# Minibinder variants against a bacterial phosphatase-domain protein

The target was a bacterial tyrosine specific protein phosphatases domain-containing protein.

Target sequence: MERPIQNCYWVEPGKLLAGEYPREPDHAPSLTKLRALRDAGVSAFIDLTEAVEAQAWGWVKPYDDMIDGASHERFPIADMGIPDSSALTTAALDAIDRHIEEGRTVYVHCFGGVGRTGVIVGCWLVRHGRTGDEALERLDELWQDCPKSSRHPRSPQMPEQMDYIRNWPNPTPKGSAQPTT

Starting minibinder: MRNVEIVRKIAGMNAEQLREFIRKTEDEEAREILFEALRALERGDEKLYYDFVRDAAGVIFRRERER

In silico complex, binder last:
């Protein structure tokens, strides 16, 4: 399936798109980028940035007033970090799955589209049937199709982010023990 | 130092300050990325400049946590 913007990749065609922040430093290119996402069917935005990142000089700006008819929900993860709790991750995955069930196309992003986005995509792949290692392998395949992989050979960025995915609880098959914590 | 603070520090430098910072940066991976950031800055490629600044900050962040 064709990419609607340069630095993104389809996790599940027509359902889940992942990538970089959907704005540019300037207003006009930002509008073009957001319009391309909307024209591709994106109507739910899952934003993994922290609000403090929007205070950076002029290049990380809010976009939620530029997406009329689409939802924006923030599940903030510290840059280069992992989610603060399993509840935050669960809420992000639940929001993604709810939108997809409602027939919407979801865009999940952080700023670069590499680290934090990779964590949530990886955990989504685990939730939807893969082991942690299979999810990391599939994420790597998807990531290599994103042009940004020429500069960032792996997604996610940090070993602890990879471990987070590896250890994310998958749906319990019959006869498996469930995590107790 | 948090990664966002490293990004802000580097992004706050003009070209001359960035050259001095590169000279003082001992990590070779960070130095190479910072050179790419400087080239993007001098060409006026603002998007690529910010991408390289964030990449370099990430390397510096990792090094700080590894010591």
């Amino acid at each position: 399936m064709e990419r609607p913007i340069q630095n993104c990749y389809w996790v599940e065609p027509g359902k889940l798109l992942a990538g970089e922040y959907p704005r540019e430093p300037d207003h006009a290119p930002s509008l073009t980028k957001l319009r391309a996402l909307r024209d591709a069917g994106v109507s739910a935005f899952i934003d993994l940035t922290e609000a403090v990142e929007a205070q950076a000089w002029g290049w990380v700006k809010p976009y939620d007033d530029m997406i009329d008819g689409a939802s924006h929900e923030r599940f903030p993860i510290a840059d280069m970090g992992i989610p603060d709790s399993s509840a935050l991750t669960t809420a992000a995955l639940d929001a993604i799955d709810r939108h997809i069930e409602e027939g919407r196309t979801v865009y999940v992003h952080c700023f670069g589209g590499v680290g934090r986005t990779g964590v949530i995509v990886g955990c989504w792949l685990v939730r939807h049937g893969r082991t942690g290692d299979e999810a990391l392998e599939r994420l790597d395949e998807l990531w290599q199709d994103c042009p940004k992989s020429s500069r960032h050979p792996r997604s996610p960025q940090m070993p602890e982010q990879m471990d987070y995915i590896r250890n994310w609880p998958n749906p319990t098959p019959k006869g498996s023990a469930q995590p107790t914590t | 130092m948090r990664n966002v603070e490293i990004v802000r520090k580097i992004a706050g430098m003009n070209a001359e300050q960035l050259r001095e910072f590169i000279r003082k940066t001992e990590d070779e991976e960070a130095r190479e990325i910072l050179f790419e950031a400087l080239r993007a800055l001098e060409r006026g490629d603002e998007k690529l400049y910010y991408d390289f600044v964030r990449d370099a900050a990430g390397v510096i962040f990792r090094r700080e946590r590894e010591r």

Every structure and binding outcome here was computed, and none was measured in an experiment.

1. Our model estimated that R8M did not change binding. On the binder's first helix, arginine had only grazed target V52 and A56, whereas methionine settled against A56. A nonpolar side chain seemed a natural match for alanine, but the contact brought no clear advantage, and we kept the starting design.

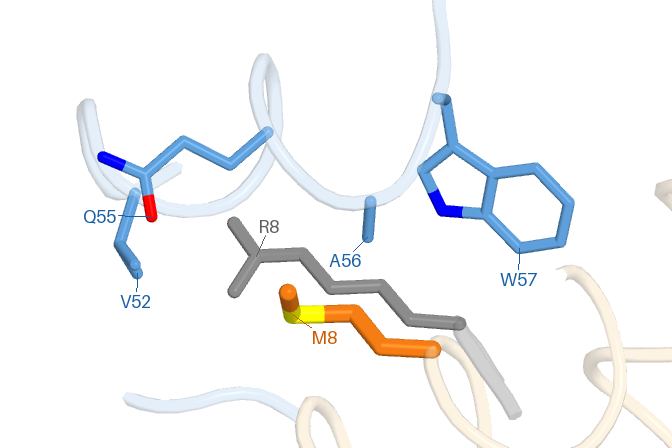
R8M is shown near target V52, Q55, A56 and W57, with the old side chain gray, the new one orange and target residues blue. The close-ups each come from a single predicted structure, whose polar contacts are dashed; only those that persist from model to model count as bonds in the text.

2. Predicted affinity following G12V turned out unchanged. Neither glycine nor valine at this first-helix position made lasting contact with the target, so the extra bulk apparently had nothing to engage. G12 stayed.

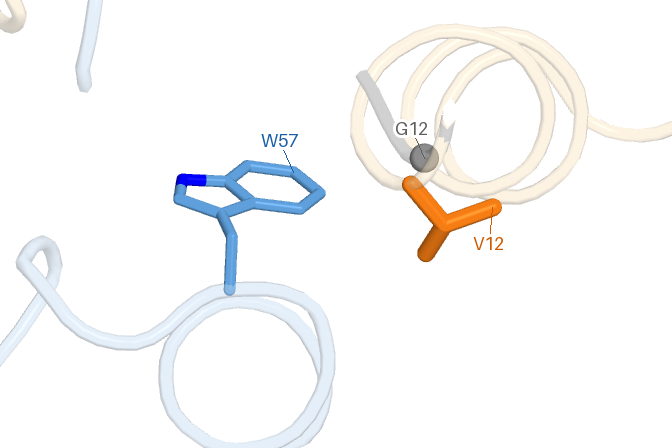
G12V is shown with target W57.

3. In silico, R62E was not expected to alter affinity. On the binder's fourth helix, both side chains lay against target M158, suggesting that their carbon stems mattered more than their charge. Binder R54 also gained a salt bridge to target E53, without evident benefit, and we kept R62.

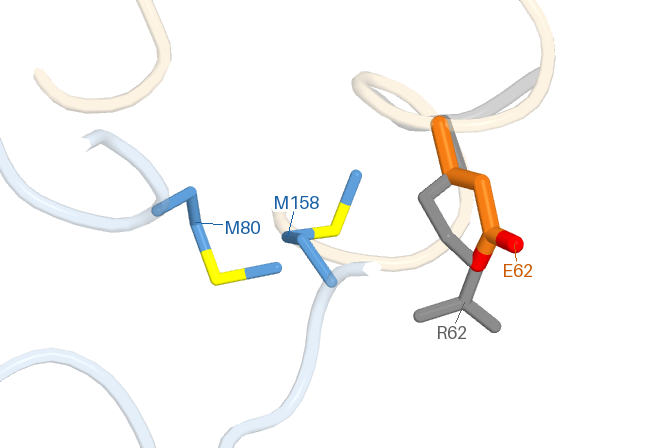
R62E is shown with target M80 and M158.

4. The predicted outcome of V7M+A11F was a loss of binding. In the first helix, V7 had brushed target W57, and A11 had lacked a steady partner. The model could not place the mutant reliably on the target. The larger side chains may have crowded this face, but neither could be blamed alone, and both were dropped.

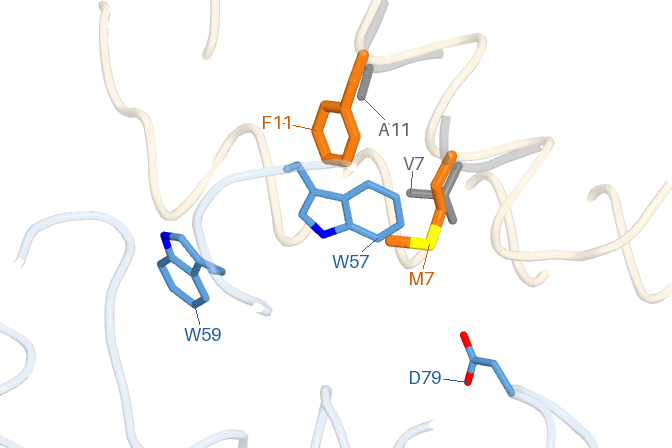
V7M+A11F is shown with target W57, W59 and D79.

5. Per the model, D55T+G58I probably lowered affinity. On the fourth helix, D55 had formed a salt bridge with target R151 and a hydrogen bond with target H152, while binder G58 had just reached target M80. The mutant had no dependable bound structure. Either the missing charge or the added bulk could have been responsible, and we kept neither mutation.

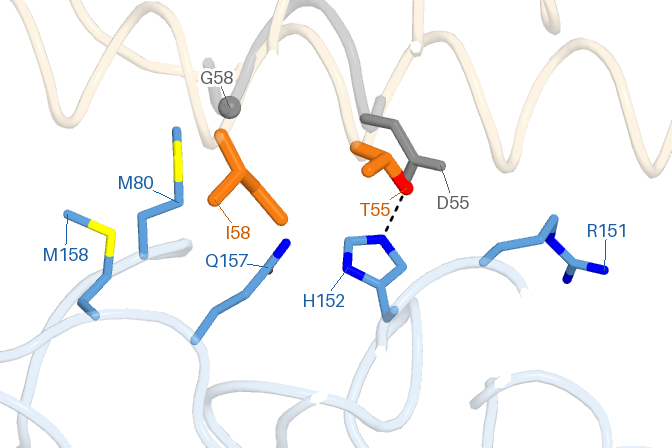
D55T+G58I is shown with target M80, R151, H152 and M158.

6. Our model estimated that D55Q diminished binding. Again, the binder's placement became uncertain. Glutamine can form hydrogen bonds, but it is longer than aspartate and uncharged. This single mutation therefore suggested that a short acid suited target R151 and H152, and D55 remained.

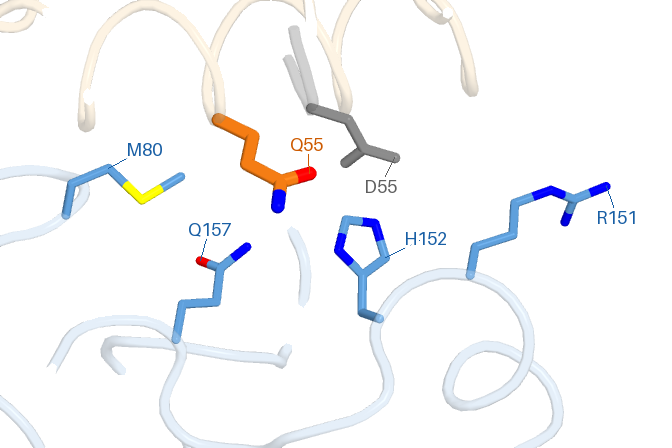
D55Q is shown with target M80, R151, H152 and Q157.

7. Computed affinity following V59L turned out about the same. Although this position lay on the fourth helix, neither valine nor leucine touched the target consistently. Exchanging one hydrophobic residue for another seemed to offer the interface nothing, so we retained V59.

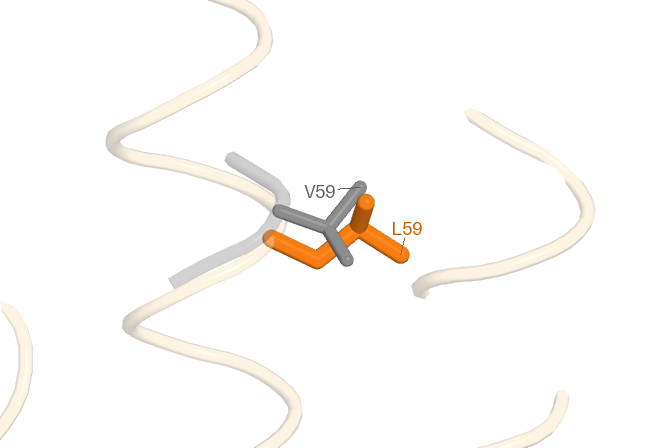
V59L is shown with no target residue near enough to draw.

8. In silico, K47A was expected to lower affinity. This fourth-helix lysine had made salt bridges with target E20 and E24, despite the positive target K33 nearby. Alanine offered neither the reach nor the charge, and no trustworthy complex emerged. Attraction to the acids presumably outweighed the repulsion, and the starting sequence remained the best design so far.

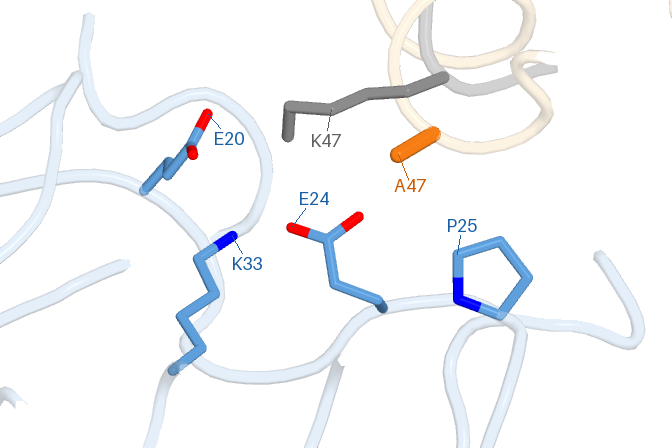
K47A is shown with target E20, E24, P25 and K33.

9. The modelled outcome of R8I+R54H was a large gain in binding. I8 rested against target A56, which arginine had hardly reached. On the fourth helix, R54 had formed a salt bridge with target D79 and leaned on F111, but had also sat near the positive target R116. H54 kept the F111 contact and both touched and hydrogen-bonded to D79. Elsewhere, binder K47 lost its bridge to target E24. A mostly neutral histidine may have relieved repulsion while isoleucine improved the fit, though neither mutation was tested alone. This mutant became the best design so far.

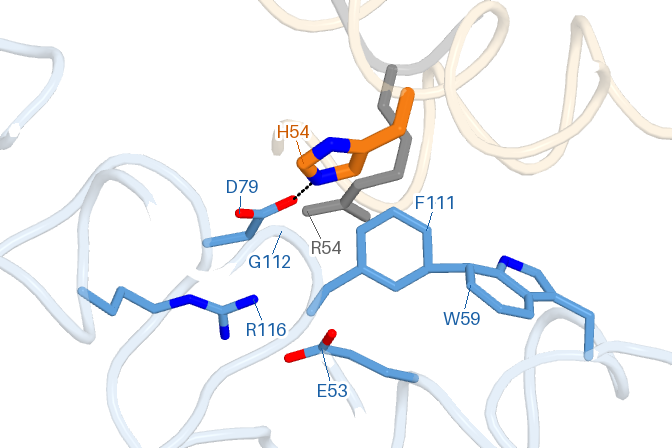
R54H is shown with target E53, D79, F111 and R116.

10. Per the model, D55V probably lowered affinity sharply. Valine lay against target H152 but gave up the hydrogen bond to it and the salt bridge to target R151. Binder D51 picked up a hydrogen bond to H152, and binder K47 regained its bridge to target E24, yet these did not compensate. The result again pointed to a need for aspartate, which we kept.

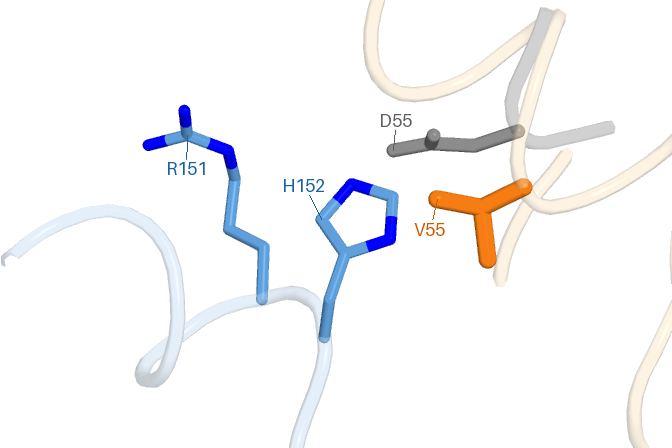
D55V is shown with target R151 and H152.

11. Our model estimated that D51E+R62E diminished binding. At fourth-helix position 51, either acid paired with target R151 and sat near the negative target E20, while position 62 stayed against target M158. Binder K47 and Y50 even gained contacts, so the interactions did not explain the decline. R62E had been neutral in the starting design, which cast some suspicion on D51E. We discarded the pair.

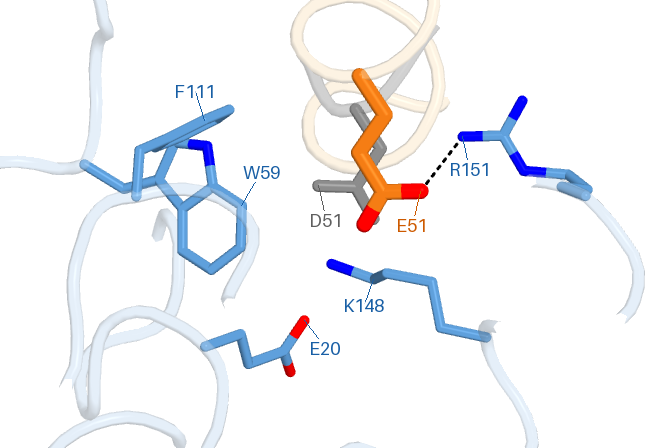
D51E is shown with target E20, F111, K148 and R151.

12. Predicted affinity following Y49F+D51E turned out lower. Fourth-helix position 49 had no persistent target contact with or without its hydroxyl, and E51 kept the same charged neighbours as D51. Since this mutant and the previous one shared D51E, the longer acid may have fitted poorly, though it was never isolated. Neither mutation was carried forward.

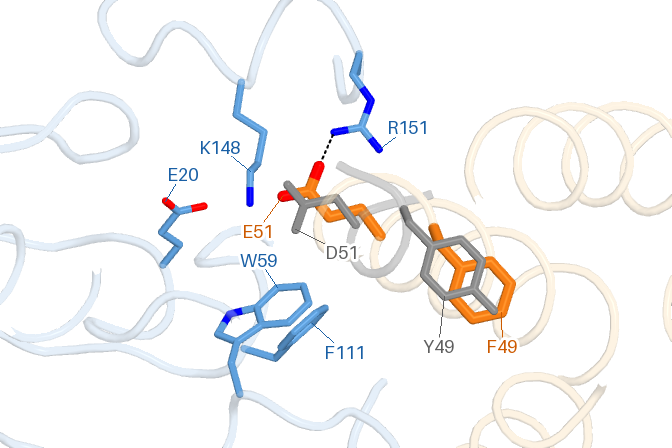
Y49F+D51E is shown with target E20, W59, F111 and R151.

13. In silico, F52R was expected to raise affinity. On the fourth helix, phenylalanine had only skimmed target R151, whereas arginine lay against it despite their shared charge. E36, on the binder's third helix, gained a salt bridge to R151, and binder D51 no longer sat close to target E20. Arginines can stack when acids are nearby, so the wider charge network may have explained the benefit. F52R joined the best design so far.

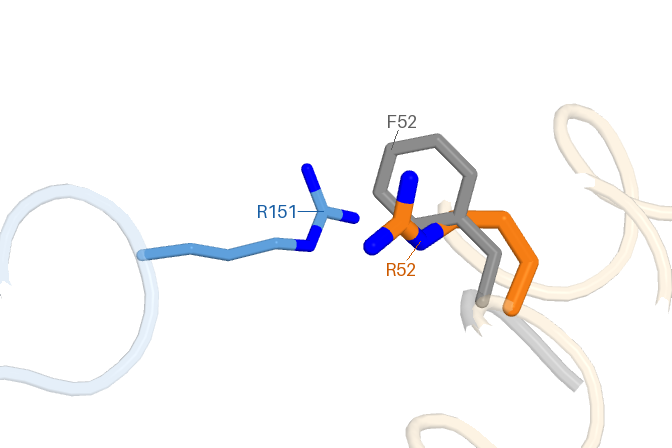
F52R is shown with target R151.

14. The computed outcome of F61W was a loss of binding. Late in the fourth helix, both rings nestled against target M80 and M158. Binder N3 stopped packing against target D79, while binder V7 and K47 gained contacts. The larger ring may have shifted the binder, but these mixed changes gave no clear explanation. We retained F61.

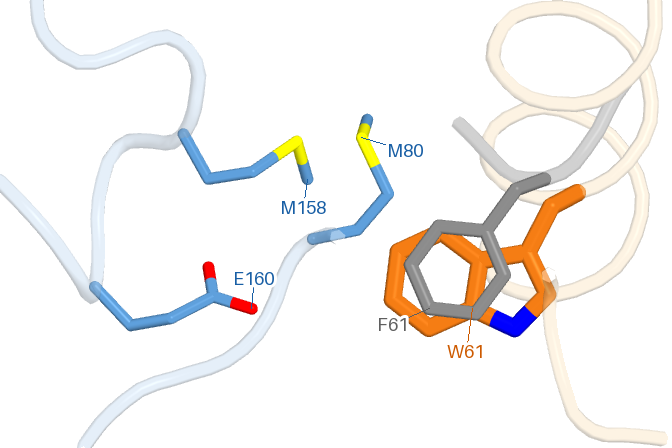
F61W is shown with target M80, M158 and E160.

15. Per the model, Y50A probably boosted affinity. This fourth-helix tyrosine had touched target P25, W57, G58 and W59, whereas alanine reached only W57. However, binder I8 now met target Q55, binder A11 met target A56, and binder K47 met target W59, although H54 lost its hydrogen bond to target D79. Removing the ring may have let both helices settle more snugly around this patch. We added Y50A to the best design so far.

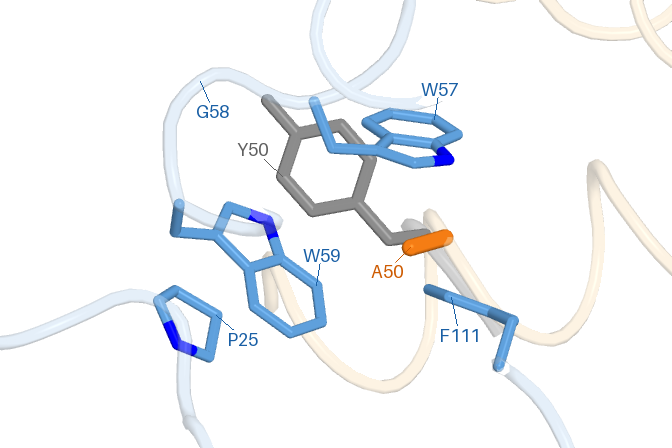
Y50A is shown with target P25, W57, G58 and W59.

16. Our model estimated that A11W+H54I greatly diminished binding. A11 had fitted against target A56 and W57, but tryptophan contacted target W59 instead. I54 preserved the packing with target W57 and F111 but lacked the hydrogen bond that histidine now made to W57. Binder N3 and V4 also lost packing contacts. A displaced first helix, the missing hydrogen bond or both may have been responsible, and we rejected the pair.

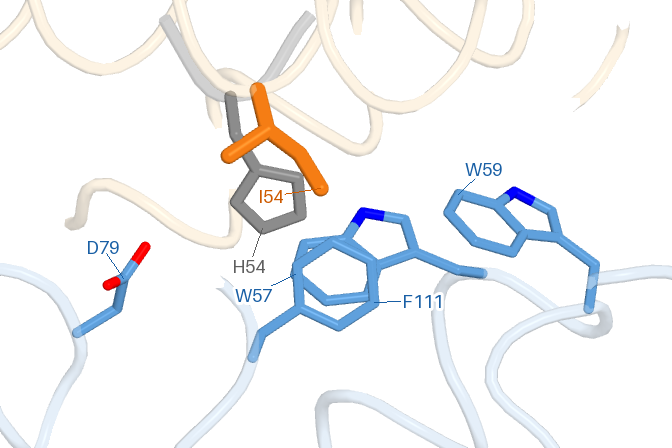
H54I is shown with target W57, W59, D79 and F111.

The best design overall carried R8I+Y50A+F52R+R54H. It had a confidently modelled interface and was predicted to bind far better than the start.

Final sequence: MRNVEIVIKIAGMNAEQLREFIRKTEDEEAREILFEALRALERGDEKLYADRVHDAAGVIFRRERER

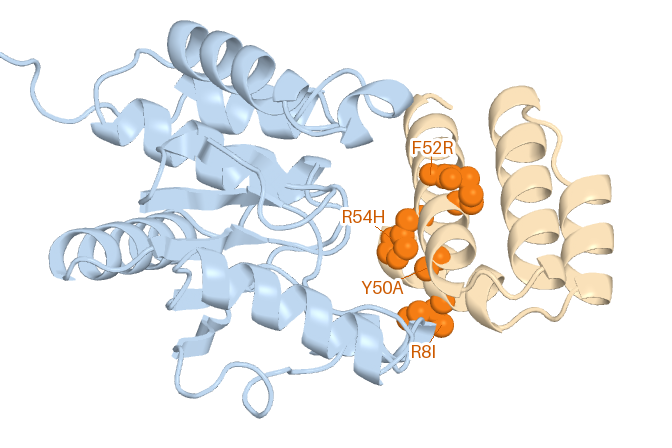
The final complex is shown with the target pale blue, the binder pale orange and the side chains that differ from the start as orange spheres.

So what did this target want from a binder? The predictions favored charged anchors on the fourth helix: an aspartate at 55 for target R151 and H152, and a lysine at 47 for the acidic patch around target E20. They also preferred arginine to phenylalanine at 52, with binder E36 pairing with target R151.

Around target A56 and W57, the favored design used compact nonpolar side chains: V7, I8, A11 and A50. Histidine at 54, introduced alongside I8, offered both ring packing against target W57 and F111 and a hydrogen bond. Phenylalanine at 61 suited target M80 and M158. Binder positions 12, 59 and 62 tolerated the single mutations tried.

The predictions argued against neutralizing binder D55 or K47 and against enlarging F61. With less certainty, because these mutations came in pairs, they also disfavored a longer acid at 51, isoleucine at 54, and extra bulk at 7, 11 or 58.